User: The target is a nuclear transport factor 2 family protein from Nocardiaceae.

Target sequence: MTPPEDAVEQRLARLEQRMRLLEDHNEIMRLLYTYGPAVDSGLADVVSELWTEDGVYDVDTGRMDGRTAIAAMVRSDGHQGFIHRGCGHVMSPARITVDGDTAIAVCHTQLILRDSEGSGYRVSRVTANRWELTRTAGGWRVITRTSRILDGHEAGRGILASGLSEAAQ

Starting binder: LSEEDRRALERFLRRRARELGPPDEEALMGWAYRFARFRLAERRRRQGDDSSEDEENRFYDEVFSHAERFSEEAFGN

This is the structural model for those sequences.
């Protein structure tokens, strides 16, 4: 028979676990919300520091291994061209699943570009994104981000579906 | 854009396309950005000019607009 004092401590422990899970979810959301503003502002170090030191950004057109490569993408002429033309990397809310010290998130990203003439904007591409994250001493960081264009082919749909599994929650 | 700037931009874009193939959108924006940046730097060196931010923004806008029109006509993009 468990004394009342032990039952209170067990409830407090469960509440603390729930609070930690909510805090982890919120921290990951804040991390993901940072990418769009940082990449569109050309803040290369802010962008690259979202990843672990050896983290990977794996895109249809290329793979970036490590923070140096990711920061170089932000500094590249192509990305700077998007910035100077006017662009938005607009991310959807993410479906986040935390499992202890690791997490999976899936979301959409739209690349919106300003028209070269007039005052309009257009959606240049829509991508499926899967984020694999880990807890570090400095907070949550991205291990791998996989991005695939949603062009009607299976690869993009597979990316989105991969974050919706009950086992992954 | 001056006629001189348009001709220079078109020559630059044709050279890049010969070397690298017809550009996709990201490549074109990068080529145009590089052209605009270097052209503005040349102006500063020659004239000691302290152009306003608004004047430089208009120059970028004009370079991007012309590059896009030229690429569509020249490369079918």
């Amino acid at each position: 028979m468990t004394p009342p004092e032990d039952a209170v401590e067990q409830r407090l422990a469960r509440l603390e676990q729930r609070m930690r899970l909510l805090e982890d979810h919120n921290e990951i959301m804040r991390l993901l919300y940072t990418y769009g503003p940082a990449v569109d502002s050309g803040l290369a170090d802010v962008v690259s520091e979202l990843w672990t030191e050896d983290g990977v950004y794996d895109v249809d057109t290329g793979r970036m291994d490590g923070r140096t490569a990711i920061a170089a993408m932000v500094r590249s002429d192509g990305h700077q061209g998007f910035i100077h033309r006017g662009c938005g990397h607009v991310m959807s809310p993410a479906r986040i699943t935390v499992d202890g010290d690791t997490a999976i998130a899936v979301c959409h990203t739209q690349l919106i570009l300003r028209d070269s003439e007039g005052s309009g904007y257009r959606v240049s591409r829509v991508t499926a994104n899967r984020w694999e994250l880990t807890r570090t001493a400095g907070g949550w960081r991205v291990i791998t981000r996989t991005s695939r264009i949603l062009d009607g082919h299976e690869a993009g749909r597979g990316i989105l579906a991969s974050g919706l599994s009950e086992a992954a929650q | 854009l001056s006629e001189e700037d348009r001709r220079a931009l078109e020559r630059f874009l044709r050279r890049r396309a010969r070397e690298l193939g017809p550009p996709d959108e990201e490549a074109l924006m990068g080529w145009a950005y590089r052209f605009a940046r270097f052209r503005l730097a040349e102006r500063r060196r020659r004239q000691g000019d302290d152009s306003s931010e608004d004047e430089e923004n208009r120059f970028y806008d004009e370079v991007f607009s012309h590059a896009e029109r030229f690429s569509e006509e020249a490369f079918g993009n």

Every structure and binding effect discussed here is a computed prediction, not a measurement.

What happens with lysine in place of the binder's Glu25, on helix 2?

Reply: Predicted affinity falls. Glutamate forms salt bridges with the target's Arg85 and Arg122 and a hydrogen bond with its Ser124. Lysine only rests against target Phe82 and Leu113, and its positive charge probably suits the arginines poorly. The starting binder remains the reference, the design each swap is made on and judged against.

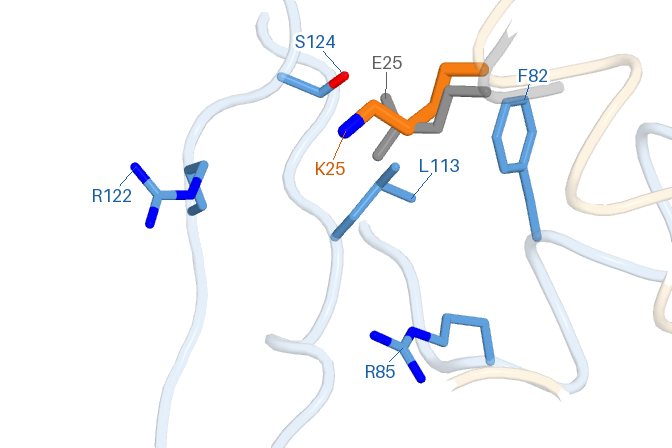
Lysine (orange) in place of Glu25 (gray), with target residues in blue, including Arg85, Arg122 and Ser124. Only one of the repeated predictions is pictured each time, with dashes for its possible hydrogen bonds; a bond that most other predictions lack is treated as absent in the text.

User: On helix 3, what about glutamate in place of Tyr60 and isoleucine in place of Phe64?

Reply: This candidate ranks worse. Both rings lie against the target's His84, and Phe64 also covers its Gly81 and Arg85. Glutamate hydrogen-bonds to His84, while isoleucine reaches only Arg85. Lost aromatic packing may outweigh the new polar contacts, though neither swap is tested alone.

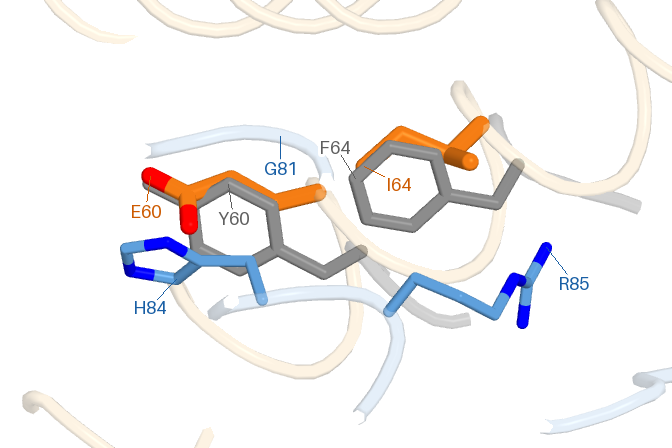
Glutamate in place of Tyr60 and isoleucine in place of Phe64, beside target Gly81, His84 and Arg85.

User: And aspartate in place of Glu25?

Reply: Computed binding goes down. Aspartate keeps the hydrogen bond to target Ser124 but loses the arginine salt bridges and the contact with Leu113. The charge is unchanged, so reach seems to matter.

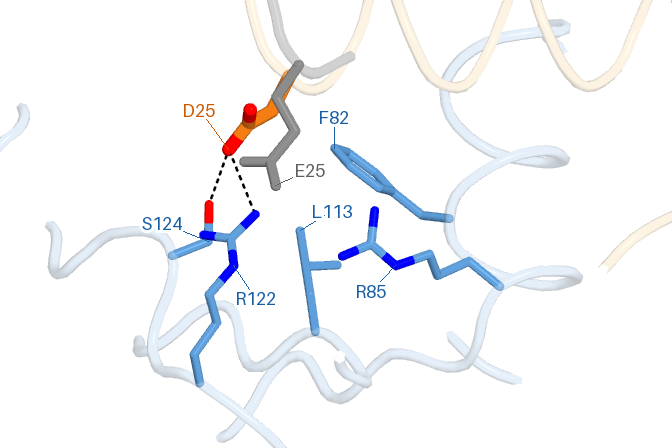
Aspartate in place of Glu25, near target Arg85, Leu113, Arg122 and Ser124.

User: Suppose aspartate in place of Glu25 comes with tryptophan in place of Met29, a turn along the helix?

Reply: The pair scores below the reference. Tryptophan keeps methionine's contacts with target Gly81, Phe82 and Arg85 and adds Leu113, but aspartate retains only the bridge to target Arg122. The extra packing apparently cannot offset the losses.

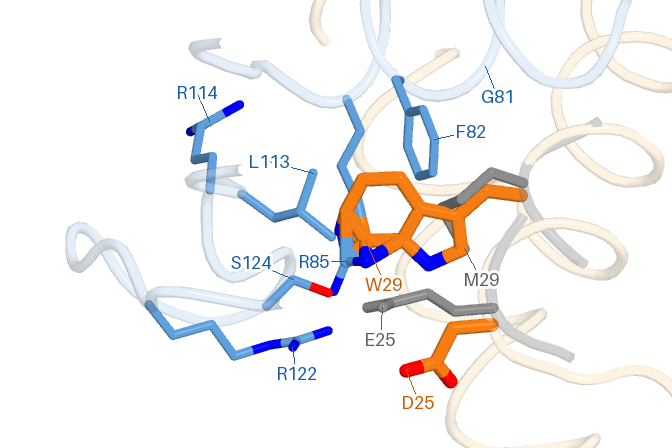
Aspartate in place of Glu25 and tryptophan in place of Met29, with target Phe82, Arg85, Leu113 and Arg122.

User: What does asparagine in place of Gly30 do?

Reply: Predicted affinity falls sharply. This helix 2 glycine just grazes the target's Asp77 and Gly78, and asparagine yields no reliable bound structure. There may be no room for a side chain.

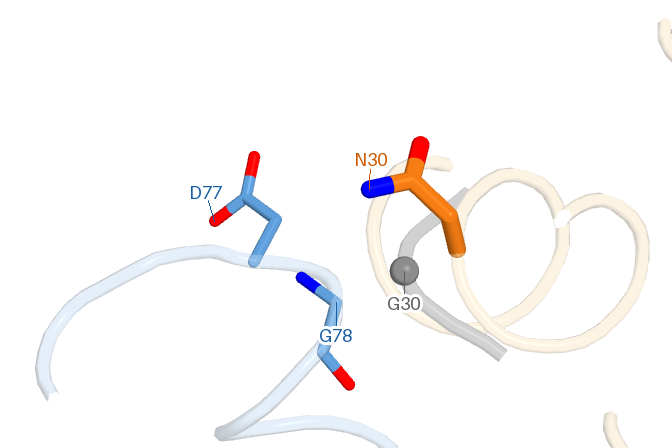
Asparagine in place of Gly30, beside target Asp77 and Gly78.

User: And glutamine in place of Tyr33, further along helix 2?

Reply: It ranks far worse. Tyrosine spreads across Asp77, Gln80, Gly81 and His84 on the target's helix. With glutamine the binder cannot be placed with confidence, suggesting that the broad ring is an anchor.

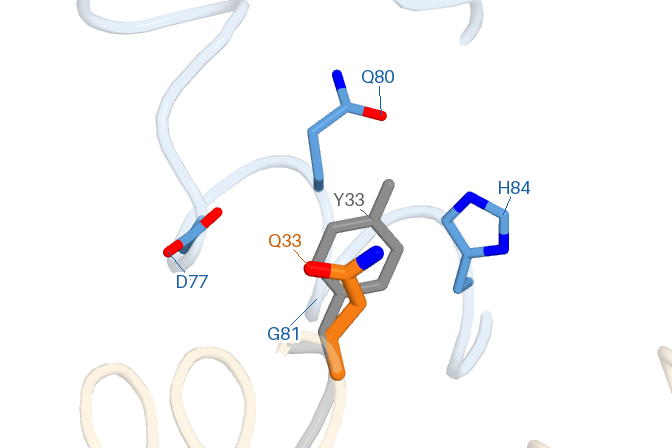
Glutamine in place of Tyr33, overlaid on the reference's pose, with target Asp77, Gln80, Gly81 and His84.

User: How about phenylalanine in place of Glu26, on the same helix?

Reply: Computed binding goes up. Glutamate touches target Gly78 and Phe82 without a charged partner there. Phenylalanine keeps those contacts and adds the target's His79, and a nonpolar ring plausibly suits this aromatic patch better. This becomes the reference.

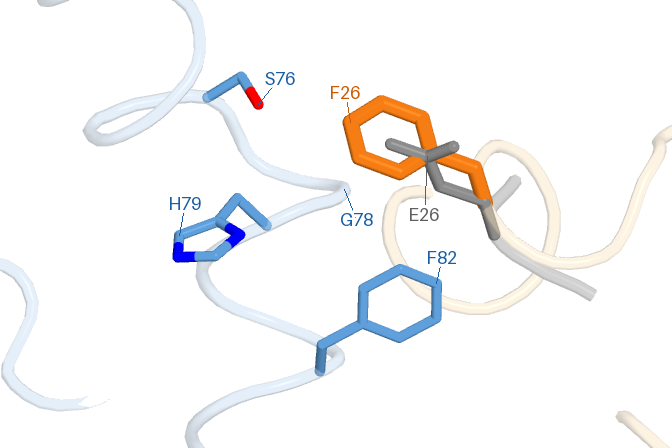
Phenylalanine in place of Glu26, with target Gly78, His79 and Phe82.

User: What of tyrosine in place of Met29, with tryptophan in place of Phe75 on helix 3?

Reply: The candidate scores above the reference, and both swaps carry forward. Like methionine, tyrosine lies against target Gly81, Phe82 and Arg85, while neither residue at binder position 75 makes lasting target contact. The binder's Asp61 and Ser65 gain polar links to Arg85, and links to target Glu117 disappear. That shift may help, but neither swap can take sole credit.

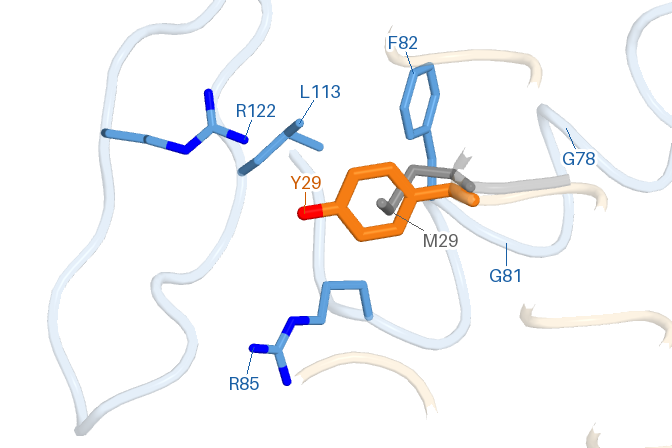
Tyrosine in place of Met29, with target Gly81, Phe82 and Arg85.

User: On helix 3, what about arginine in place of Glu62 and aspartate in place of Ser65?

Reply: Predicted affinity rises, so both join the reference. Serine's hydrogen bond to target Arg85 gives way to a salt bridge, and aspartate also touches and hydrogen-bonds to target Ser116. Charge pairing is a plausible cause, although Arg62, which like the glutamate has no stable target contact, could contribute indirectly.

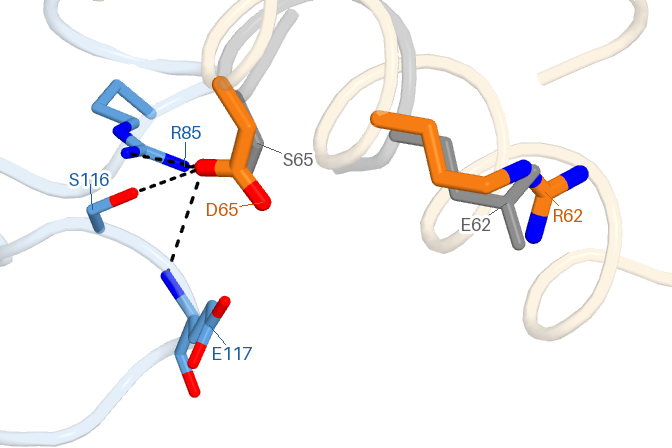
Arginine in place of Glu62 and aspartate in place of Ser65, with target Arg85, Ser116 and Glu117.

User: And tryptophan in place of Tyr29?

Reply: Computed binding goes down steeply. In this reference, Tyr29 also reaches the target's Leu113 and hydrogen-bonds to its Arg122. Tryptophan does neither, and the binder's Asp61 loses its bridge to target Arg85. Tyrosine's shape and hydroxyl appear to matter more than ring size.

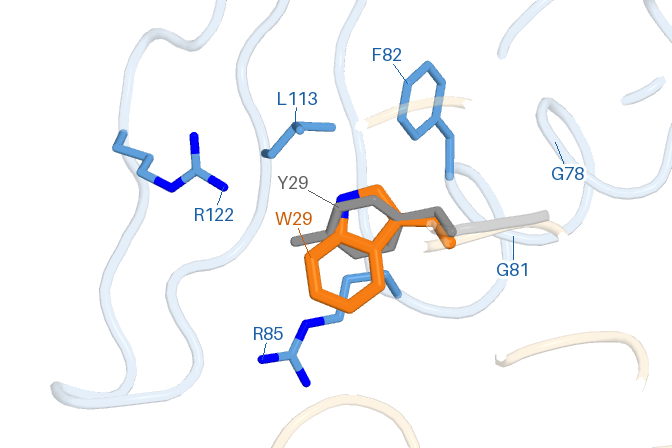
Tryptophan in place of Tyr29, with target Phe82, Arg85, Leu113 and Arg122.

User: What happens with methionine in place of Tyr29 and serine in place of Asp65?

Reply: Restoring these starting residues scores far below the reference. Methionine touches only target Gly81 and Phe82, serine turns to target Glu117, and binder positions 61 and 65 lose their bridges to Arg85. This suggests that Tyr29, Asp65 or both contribute to the earlier gains.

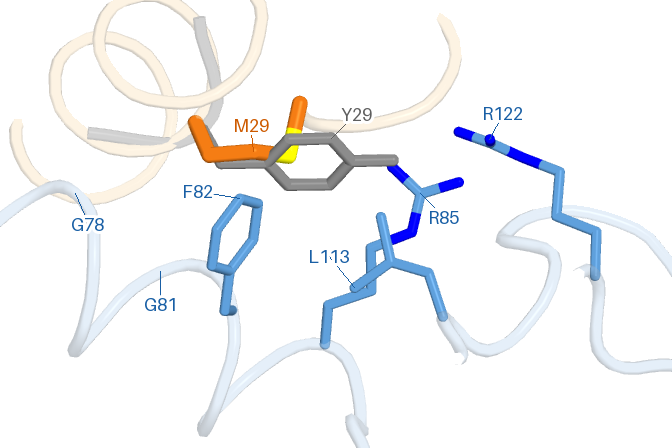
Methionine in place of Tyr29, with target Gly81, Phe82, Arg85 and Arg122.

User: How about proline in place of Glu25 and glutamate in place of Arg34, both on helix 2?

Reply: The candidate ranks worse. Proline gives up target Leu113, Arg122 and Ser124 for contact with Phe82. Arg34's salt bridge to target Asp77 is replaced by neighbouring negative charges. Either the lost pairings or repulsion could be responsible.

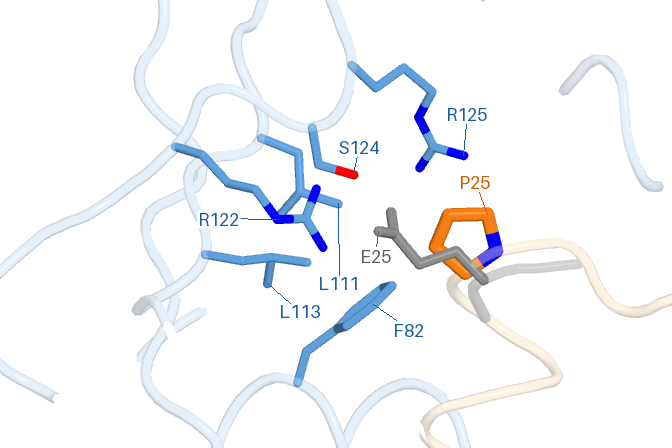
Proline in place of Glu25, with target Phe82, Leu113, Arg122 and Ser124.

User: And glutamine in place of Tyr29, with tyrosine in place of Asp65?

Reply: Predicted affinity falls a long way. Glutamine hydrogen-bonds to the target's Arg85 but misses its Leu113 and Arg122, while the new tyrosine only leans on target Glu117. Arg85 again loses its bridges to binder positions 61 and 65, which probably adds to the cost.

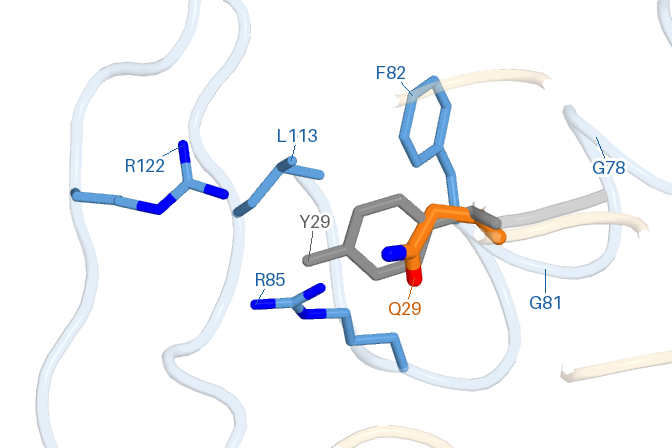
Glutamine in place of Tyr29, with target Arg85, Leu113 and Arg122.

User: What about aspartate in place of Tyr29 and, on helix 3, tryptophan in place of Glu68?

Reply: This scores far below the reference. The short aspartate reaches only target Gly81 and Phe82. Tryptophan lies against target Arg85 and Ser116 but cannot replace glutamate's salt bridge to Arg85, and the binder's Asp61 loses its bridges too. Reduced packing at 29 and lost charge pairing may both count.

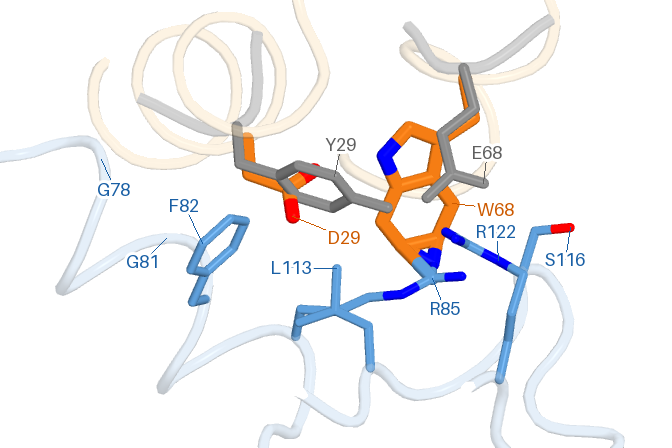
Aspartate in place of Tyr29 and tryptophan in place of Glu68, with target Gly81, Phe82, Arg85 and Ser116.

User: And threonine in place of Tyr33, with tyrosine in place of Asp61?

Reply: It ranks much worse. Threonine keeps only the contact with target Asp77. Tyrosine hydrogen-bonds to the target's Arg114 and the backbone of its Arg85, but forfeits aspartate's salt bridges to both. Losing the ring at 33 probably hurts, as with glutamine, though the effects cannot be separated here.

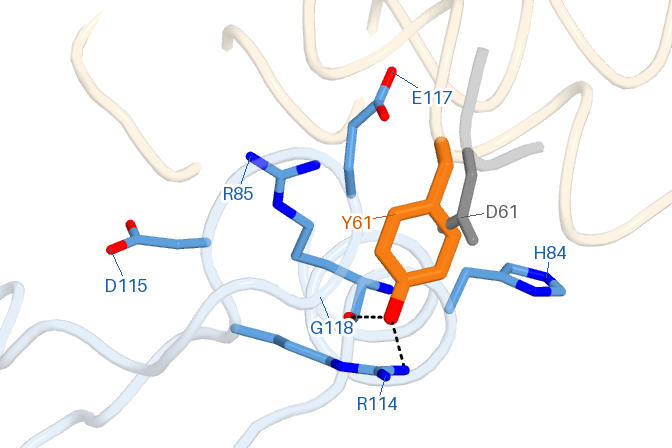
Tyrosine in place of Asp61, with target His84, Arg85 and Arg114.

User: What about glycine in place of Ala32 on helix 2, with leucine in place of Ser51 in a loop?

Reply: Computed binding goes up, and both swaps are kept. Neither position touches the target consistently before or after, so the contacts do not explain the gain.

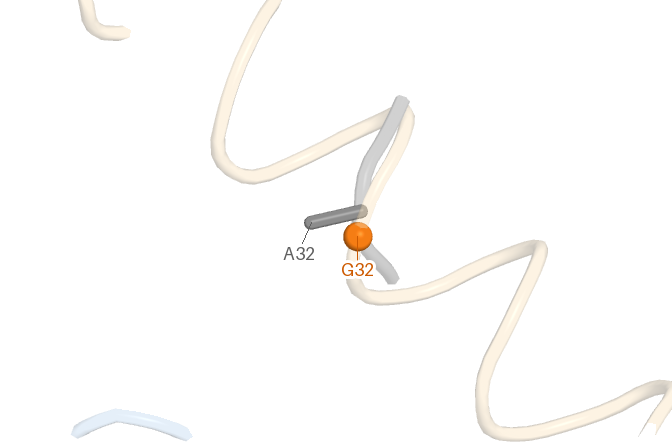
Glycine in place of Ala32, with no target residue near enough to show.

User: Which design is best overall?

Reply: That candidate, which ranks far better than the start and has a confidently predicted interface. It carries Phe26, Tyr29, Gly32, Leu51, Arg62, Asp65 and Trp75.

Final binder: LSEEDRRALERFLRRRARELGPPDEFALYGWGYRFARFRLAERRRRQGDDLSEDEENRFYDRVFDHAERFSEEAWGN

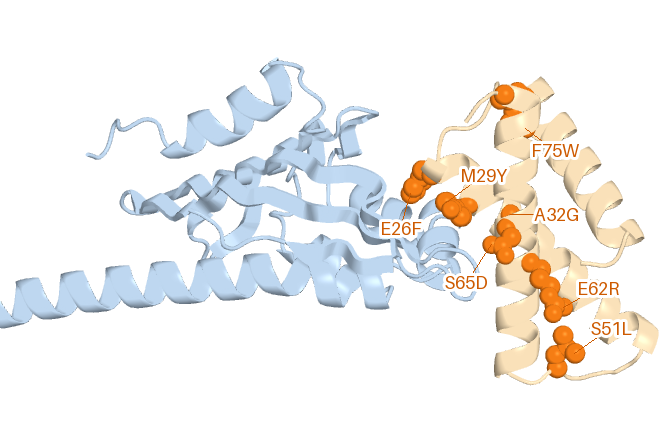
The final complex, with the target pale blue, the binder pale orange and side chains changed from the start as orange spheres.

User: What does this target want from a binder?

Reply: The predictions favor aromatic rings along the target's helix from Asp77 to Arg85. Binder helix 2 supplies Phe26, Tyr33 and Tyr29, which also hydrogen-bonds to target Arg122. Helix 3 adds Tyr60 and Phe64, tested only together.

Around the rings, they favor complementary charges: the binder's Glu25 reaching target Arg122, its Asp61, Asp65 and Glu68 surrounding target Arg85, with Asp61 also meeting target Arg114, and its Arg34 facing target Asp77. Apart from Glu25, these rest on paired swaps.

They argue against shortening Glu25 or reversing its charge, crowding Gly30, putting tryptophan in place of Tyr29, removing the ring at 33, and probably trading the acids around the target's Arg85 for neutral side chains.